Side-chain preferences of a minibinder for choline-phosphate cytidylyltransferase

A histidine set between a phenylalanine and a tyrosine, where a loop runs into a helix, marks the site studied here on choline-phosphate cytidylyltransferase from Pentapetalae. Its ring offers a binder both a flat packing surface and hydrogen-bonding nitrogens. Every structure and every effect on binding described here is computed, not measured.

The target sequence is: MTTEVREQAQQDPPTDRPVRVYADGIYDLFHYGHARSLEQAKKLFPNTYLLVGCCNDELTHQFKGKTVMTDKERYESLRHCKWVDEVIPDAPWVVTAEFLDKHQIDYVAHDALPYADASGASNDVYDFVSALLISFYRS

The 64-residue starting binder is: QDFLDYLSGNFSDEEFGEEQYRTLKRGKELAKTDPEKREALKNHLPAVEETIRLYEEYLEKKKR

Structure prediction before any mutation:
């Protein structure tokens, strides 16, 4: 269960250091949709350090289902992505305040559904990108 | 900018593009014989196929 999400749209991000932004996911079969979504997260601020959490196979298979690629393959795909500054393997299924504090995360970017629509619009999926930024700032 | 320029900008070098391409092609092959992997691929297949197509177009353009 998600324990805490704080709306902090009025808090200013730090200006004297990189803003630490966290995104998570499964990233199975890393494709341009994943890359586009991560680019948007990286560009949320002029100086962003993008941390990307990827769940391991055990958690993913338990809570979502089987993947095509193994977790190690999914981690490696992310390590090659230009926008990703740090890969966090074995990411938690539920993000907690403790996790955010441990990694000094300033913001969480999630709920982008750039390519979840399996309808005929898939050929134009690069135009369908949205991101819901839920600000979480350590207080 | 079109997707070919976008892919080039997203890949810090061509090594990432090649690894992404190989991984996607292998993933499609694995899904042909494994029903659970086929189901896992289902909702991503359009984006996977488009990524493969864009990379193949990139390779063709680069040969020129």
């Amino acid at each position: 269960m998600t324990t805490e999400v704080r709306e902090q749209a009025q808090q200013d991000p730090p200006t004297d250091r990189p803003v630490r932004v966290y995104a998570d996911g499964i990233y199975d079969l890393f494709h341009y949709g994943h890359a586009r979504s991560l680019e948007q997260a990286k560009k949320l601020f002029p100086n962003t350090y993008l941390l990307v959490g990827c769940c391991n196979d055990e958690l993913t298979h338990q809570f979502k289902g089987k993947t095509v690629m193994t977790d190690k393959e999914r981690y490696e795909s992310l390590r090659h992505c230009k926008w990703v500054d740090e890969v966090i393997p074995d990411a938690p299924w539920v993000v907690t305040a403790e996790f955010l504090d441990k990694h000094q995360i300033d913001y969480v970017a999630h709920d982008a559904l750039p390519y979840a629509d399996a309808s005929g619009a898939s050929n134009d999926v690069y135009d369908f990108v949205s991101a819901l930024l839920i600000s979480f700032y350590r207080s | 900018q079109d997707f070919l320029d976008y892919l080039s900008g997203n890949f810090s070098d061509e090594e990432f593009g090649e690894e992404q391409y190989r991984t996607l092609k292998r993933g499609k092959e694995l899904a042909k014989t494994d029903p659970e992997k086929r189901e896992a691929l289902k909702n991503h297949l359009p984006a996977v196929e488009e990524t493969i197509r864009l990379y193949e177009e990139y390779l063709e353009k680069k040969k020129r």

That histidine is the target's His31. The binder's third helix lies along it and its neighbours Leu29 and Tyr32, while the second helix reaches the target's Met69 and His80, and the loop after the first helix meets the target's Lys82 and Trp83. Mutations are always in the binder, and each variant is compared with its parent, the best design up to that point.

The first variant, A47S+V48I, alters third-helix residues that pack on the target's His31 and Leu29, respectively. It is predicted to be deleterious. Ser47 still meets His31 and Ile48 reaches both residues, but the binder shifts and loses its links to the target's Glu73, Thr67 and Val68 backbone. The extra bulk may displace the helix.

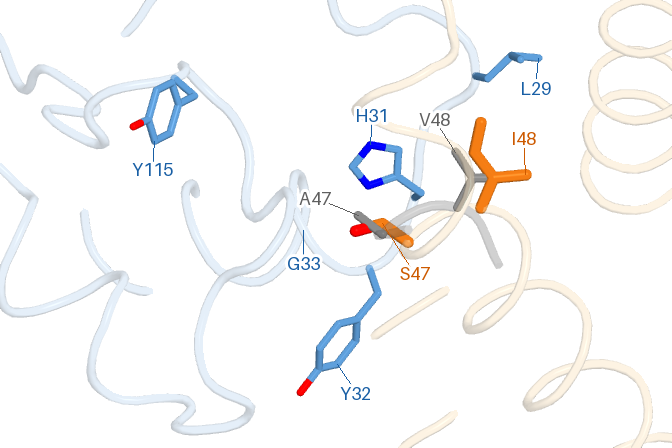
A47S+V48I beside the target's Leu29, His31 and Tyr32, with old side chains in gray, new ones in orange and target residues in blue. Here and below, any dashes link polar atoms that lie close in one sampled model; the text follows the consensus of the predictions, so the two can differ.

In N10M+H44D, the outgoing loop asparagine hydrogen-bonds to the target's Trp83 and Lys82 backbone, whereas His44, in the third helix, only grazes His31. This variant is more likely to bind, by the model, and becomes the parent. In a shifted pose, Met10 packs on the target's His31, Tyr32 and Ala35, Asp44 hydrogen-bonds to His31, and the binder's Ser12 pairs backbone to backbone with His80. A flexible nonpolar chain and a carboxylate plausibly suit the two characters of the His31 ring, although their contributions cannot be separated.

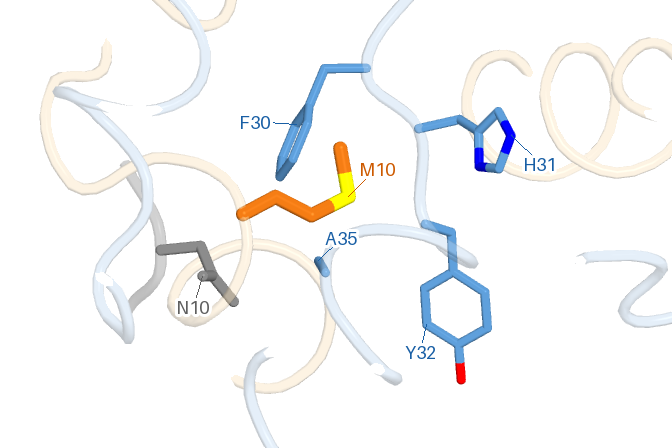
N10M near the target's Phe30, His31, Tyr32 and Ala35, with the old binder laid onto the new pose.

G9K+D13T changes two loop residues with marginal contacts, Gly9 near the target's Cys81 to Trp83 and Asp13 near His80. The model finds it less likely to bind. Neither replacement gains a firm partner, and the binder's Val48 leaves Leu29. The loop may need glycine's flexibility, or a lysine may be unwelcome beside the target's Lys82.

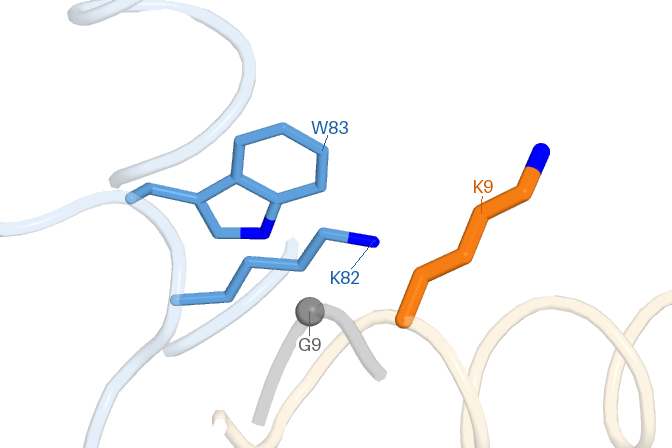
G9K beside the target's Lys82 and Trp83.

G9K+F11K pairs the same glycine mutation with replacement of Phe11, a loop residue that only brushes the target's Phe30 and His80. The combination is predicted to be strongly deleterious. Lys9 packs on His80, but Lys11 finds no steady partner and the pose shifts. Met10 loses His31 and Tyr32, and Ser12 loses its backbone bond to His80, suggesting a rearranged loop.

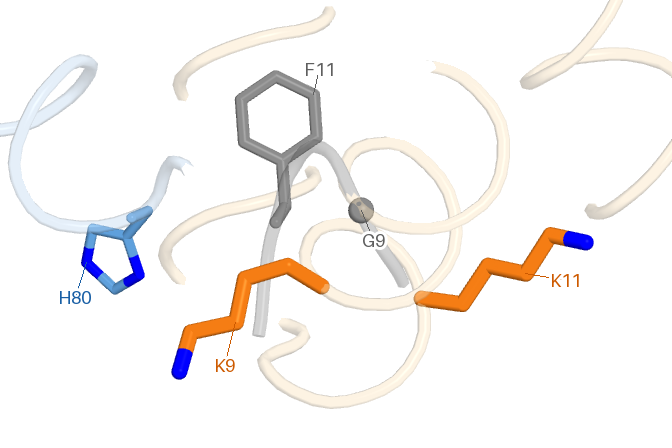
G9K+F11K near the target's His80, with the old binder laid onto the new pose.

F11K+E19W replaces Phe11 together with Glu19, a second-helix residue with no lasting target contact. By the model, it is much less likely to bind. Trp19 packs on the target's Ser77, yet the same Met10 and Ser12 contacts disappear, this time with Gly9 intact.

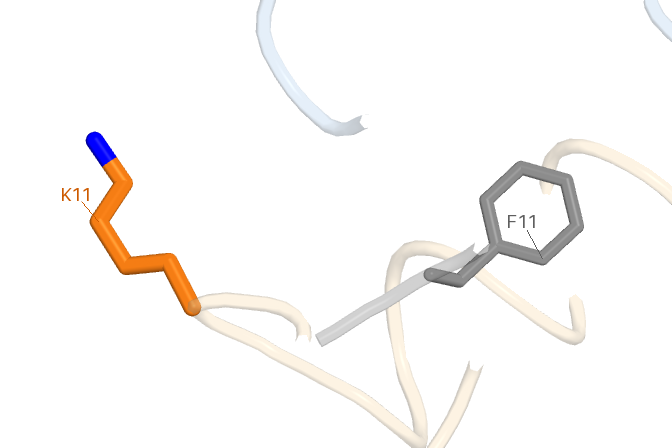
F11K, with the old binder laid onto the new pose and no target residue close enough to draw.

In F11K+P46A, the accompanying mutation removes a third-helix proline that skims the target's Val125. The predicted effect is again strongly deleterious. Ala46 makes no steady contact, Lys11 takes over the backbone bond to His80, and Met10 moves from His31 and Tyr32 to His80 and Cys81. Three large setbacks sharing F11K suggest that Phe11 holds the loop in register, perhaps by packing within the binder.

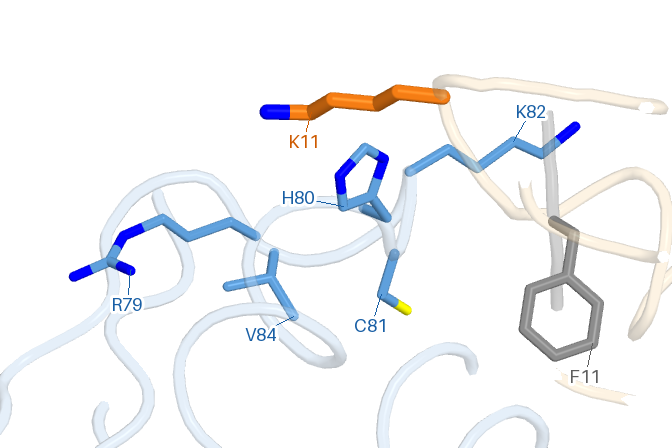
F11K near the target's His80, Cys81 and Lys82, with the old binder laid onto the new pose.

M10N+D44N puts amides in place of the methionine on the target's His31, Tyr32 and Ala35 and the aspartate bonded to His31. The variant is less likely to bind, by the model. The pose shifts, Asn10 resumes its bonds to Lys82 and Trp83, and Asn44 turns to the backbone of the target's Asp28. These polar contacts apparently do not make up for releasing His31.

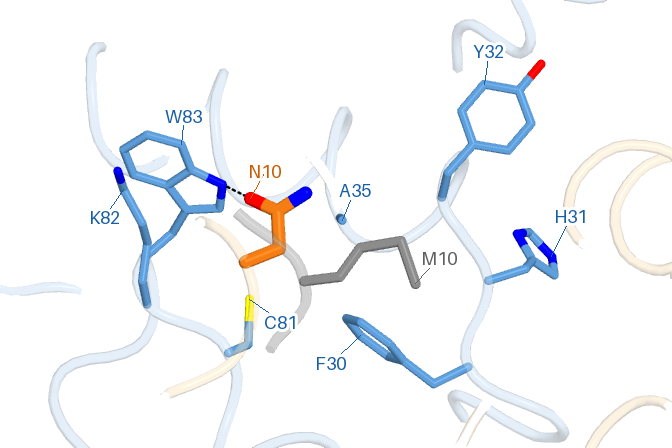
M10N among the target's His31, Tyr32, Ala35, Lys82 and Trp83.

F11Y+F16L alters both the lightly touching Phe11 and Phe16, whose ring rests on the target's Glu76, Ser77 and His80 from the second helix. It is predicted to be deleterious. Tyr11 remains peripheral, Leu16 retains only His80, and the bond from Asp44 to His31 is lost. Leucine probably covers this helical surface less well than a ring does.

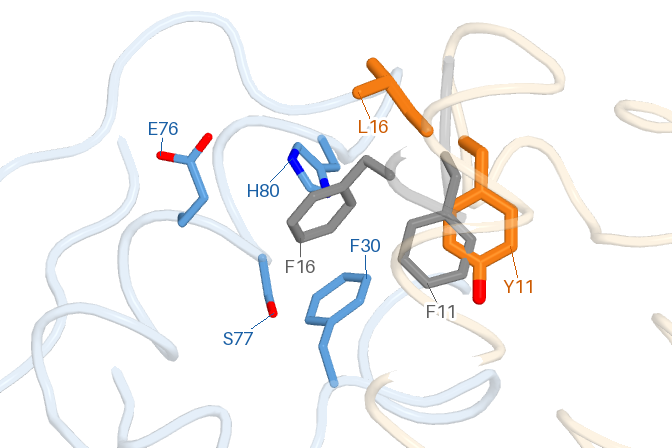
F11Y+F16L beside the target's Phe30, Glu76, Ser77 and His80.

D44Q+A47P changes two residues that sit against the target's His31, the aspartate also hydrogen-bonding to it. The model rates this variant less likely to bind. Pro47 keeps the packing, but Gln44 makes only glancing contacts. The longer, neutral side chain seems a poor substitute for aspartate, and proline may also strain the helix.

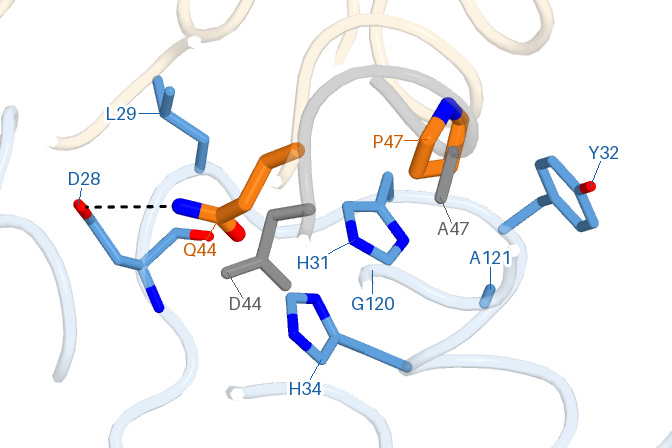
D44Q+A47P near the target's Asp28, His31 and His34.

Y6R+S12T involves Tyr6, in the first helix and only just reaching the target's Tyr32, and Ser12, whose backbone bonds to His80. The pair is predicted to be deleterious. Arg6 stays marginal, while Thr12 keeps the backbone bond, adds another hydrogen bond to His80 and packs on Lys82. The contacts do not explain this result.

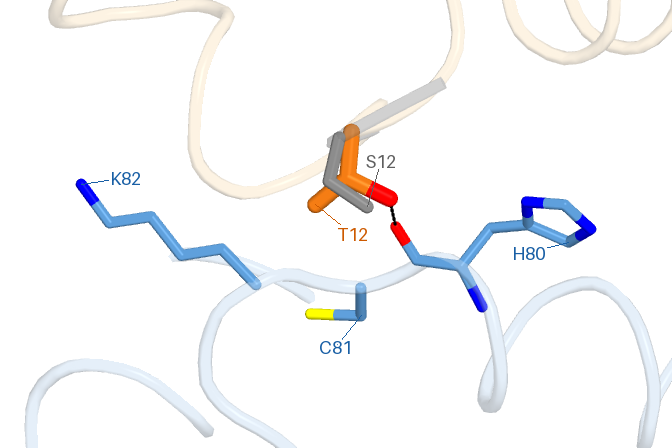
S12T beside the target's His80, Cys81 and Lys82.

L41F+A47V enlarges third-helix residues that pack on the target's Leu29 and His31, respectively. Binding becomes less likely, by the model. Phe41 extends to the target's Asp28 and Val68, and Val47 stays on His31. No contact is lost, so any cost may lie in crowding or in valine's weaker preference for helices.

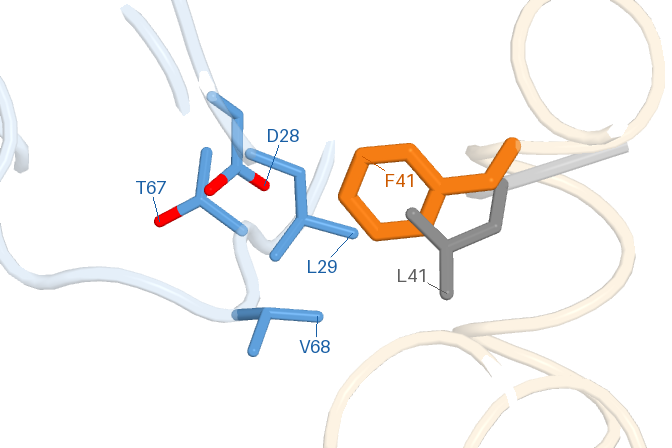
L41F among the target's Asp28, Leu29, Thr67 and Val68.

M10I+L24Y replaces the methionine on the target's His31, Tyr32 and Ala35, along with a second-helix leucine on Leu29. The prediction is deleterious. Tyr24 adds packing and a hydrogen bond to the backbone of the target's Phe30, but Ile10 packs only on Phe30 and Tyr32. A shorter, branched chain may be unable to reach His31 as methionine does.

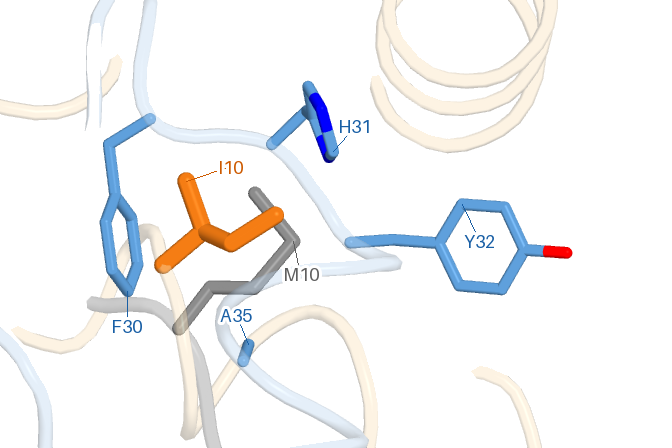
M10I near the target's Phe30, His31, Tyr32 and Ala35.

E36N+A47L changes Glu36, which grazes the target's Lys66 from the third helix, and the alanine on His31. It is predicted to be neutral, and the parent is retained. Asn36 has no steady partner and Leu47 stays on His31. Met10 loses His31 and Ser12 its backbone bond, perhaps offset by new packing of the binder's Tyr6 on Tyr32 and Ala35. Position 47 thus appears able to hold a larger residue.

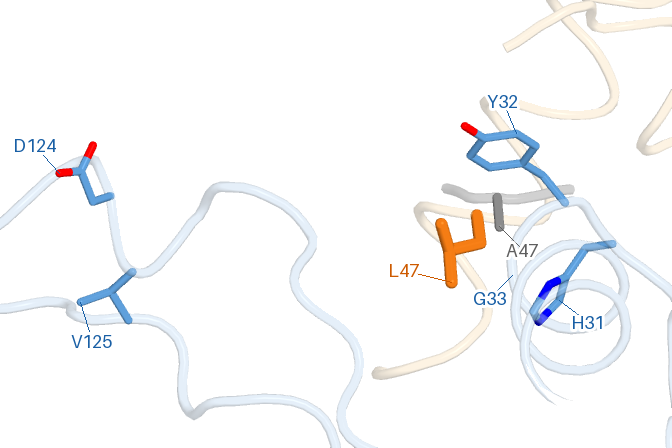
A47L beside the target's His31, Tyr32, Asp124 and Val125.

L24Y+V48L alters two residues on the target's Leu29, of which Val48 also meets His31. This variant is far less likely to bind, by the model. Tyr24 again engages Phe30, but Leu48 loses His31, and Met10 loses both His31 and Tyr32. Enlarging two side chains around Leu29 may push the binder off the neighbouring rings.

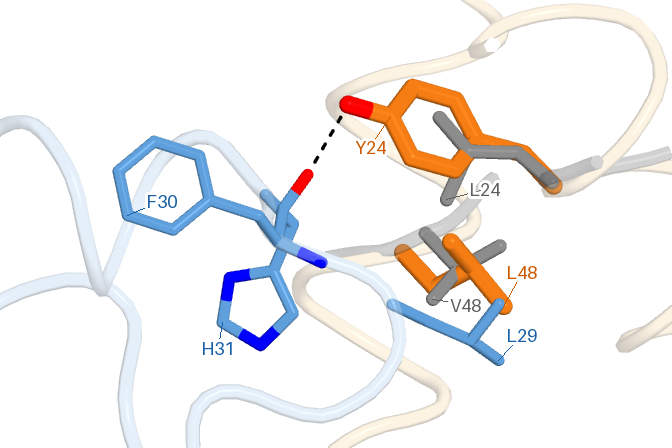
L24Y+V48L around the target's Leu29, Phe30 and His31.

F16Y+L54V modifies the ring on the target's Glu76, Ser77 and His80 and shortens a third-helix leucine on Tyr32. The predicted effect is deleterious. Tyr16 keeps its packing and bonds to the Ser77 backbone, while the binder's Gln20 loses its bond to Ser77. Val54 no longer reaches the target, a plausible source of the decline.

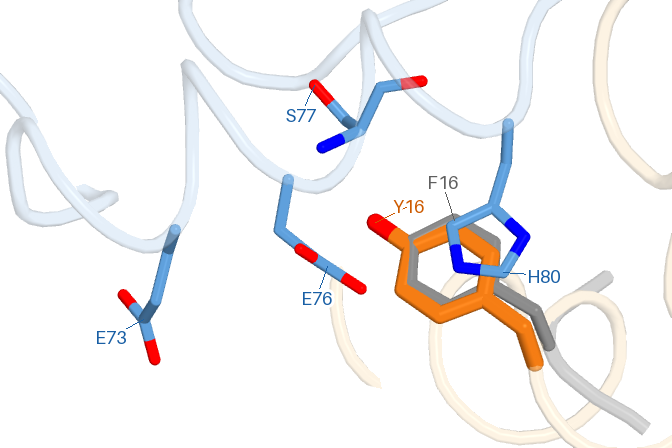
F16Y beside the target's Glu73, Glu76, Ser77 and His80.

F16W+K37N changes the same ring together with Lys37, a third-helix residue packed on the target's Val68. It is predicted to be beneficial and becomes the parent. Trp16 covers Glu76, Ser77 and His80, although Gln20 again loses Ser77. Asn37 packs on the target's Lys66, which gains salt bridges to the binder's Asp34 and Glu36. The broader ring, the removal of a positive charge near Lys66, or both could be responsible.

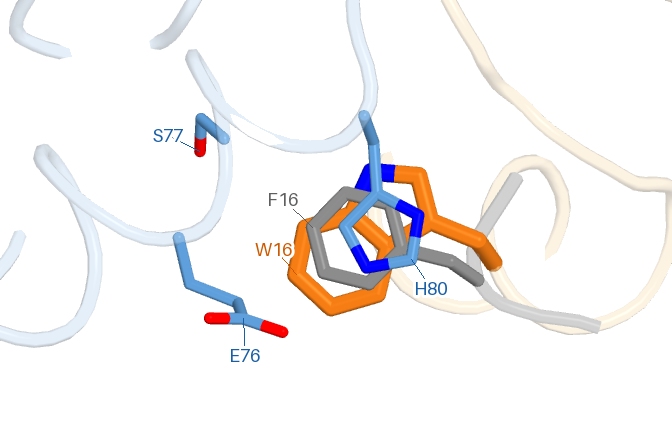
F16W against the target's Glu76, Ser77 and His80.

S12M+A47P replaces the serine that now holds the target's His80 through packing and hydrogen bonds, and the alanine on His31. By the model, the variant is less likely to bind. Pro47 packs on His31 and the target's Tyr115, but Met12 makes no steady contact. The pose shifts, the loop releases Lys82 and Trp83, and Leu54 leaves Tyr32. Loss of the serine anchor and proline's effect on the helix are both plausible causes.

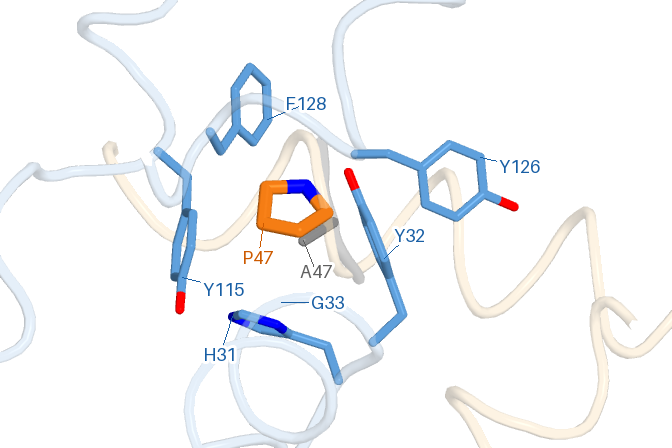
A47P near the target's His31, Tyr32 and Tyr115.

The best design overall therefore carries N10M+H44D and F16W+K37N. By the model, it is far more likely to bind than the starting design, and its interface is predicted with confidence.

Its sequence is: QDFLDYLSGMFSDEEWGEEQYRTLKRGKELAKTDPENREALKNDLPAVEETIRLYEEYLEKKKR

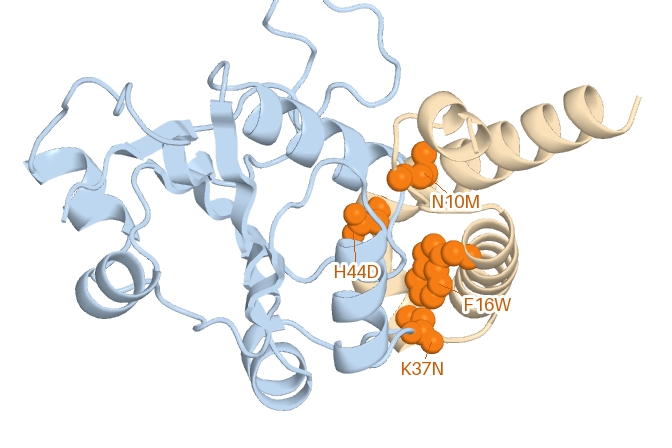
The final complex, with the target in pale blue, the binder in pale orange and side chains that differ from the start as orange spheres.

The predictions favor a binder that surrounds the target's His31, with a flexible nonpolar methionine at position 10, a short hydrogen-bonding aspartate at 44 and compact residues at 47, 48 and 51. They favor moderate aliphatic side chains, Leu24, Leu41 and Val48, around the target's Leu29, and a leucine at 54 long enough to reach Tyr32. The target's Glu76, Ser77 and His80 appear to suit a broad aromatic at 16, beside a loop that keeps Gly9, Phe11 and Ser12. Near the target's Lys66, the preferred arrangement is acidic residues at 34 and 36 with a neutral one at 37.

Because the mutations come in pairs, these preferences remain inferences. The predictions argue most strongly against lysine at 11 and against enlarging positions 24 and 48 together, and they also disfavor variants with lysine at 9, an amide at 44 or proline at 47. Added contacts alone do not secure a predicted gain, particularly when the binder loosens its hold on His31 and Tyr32.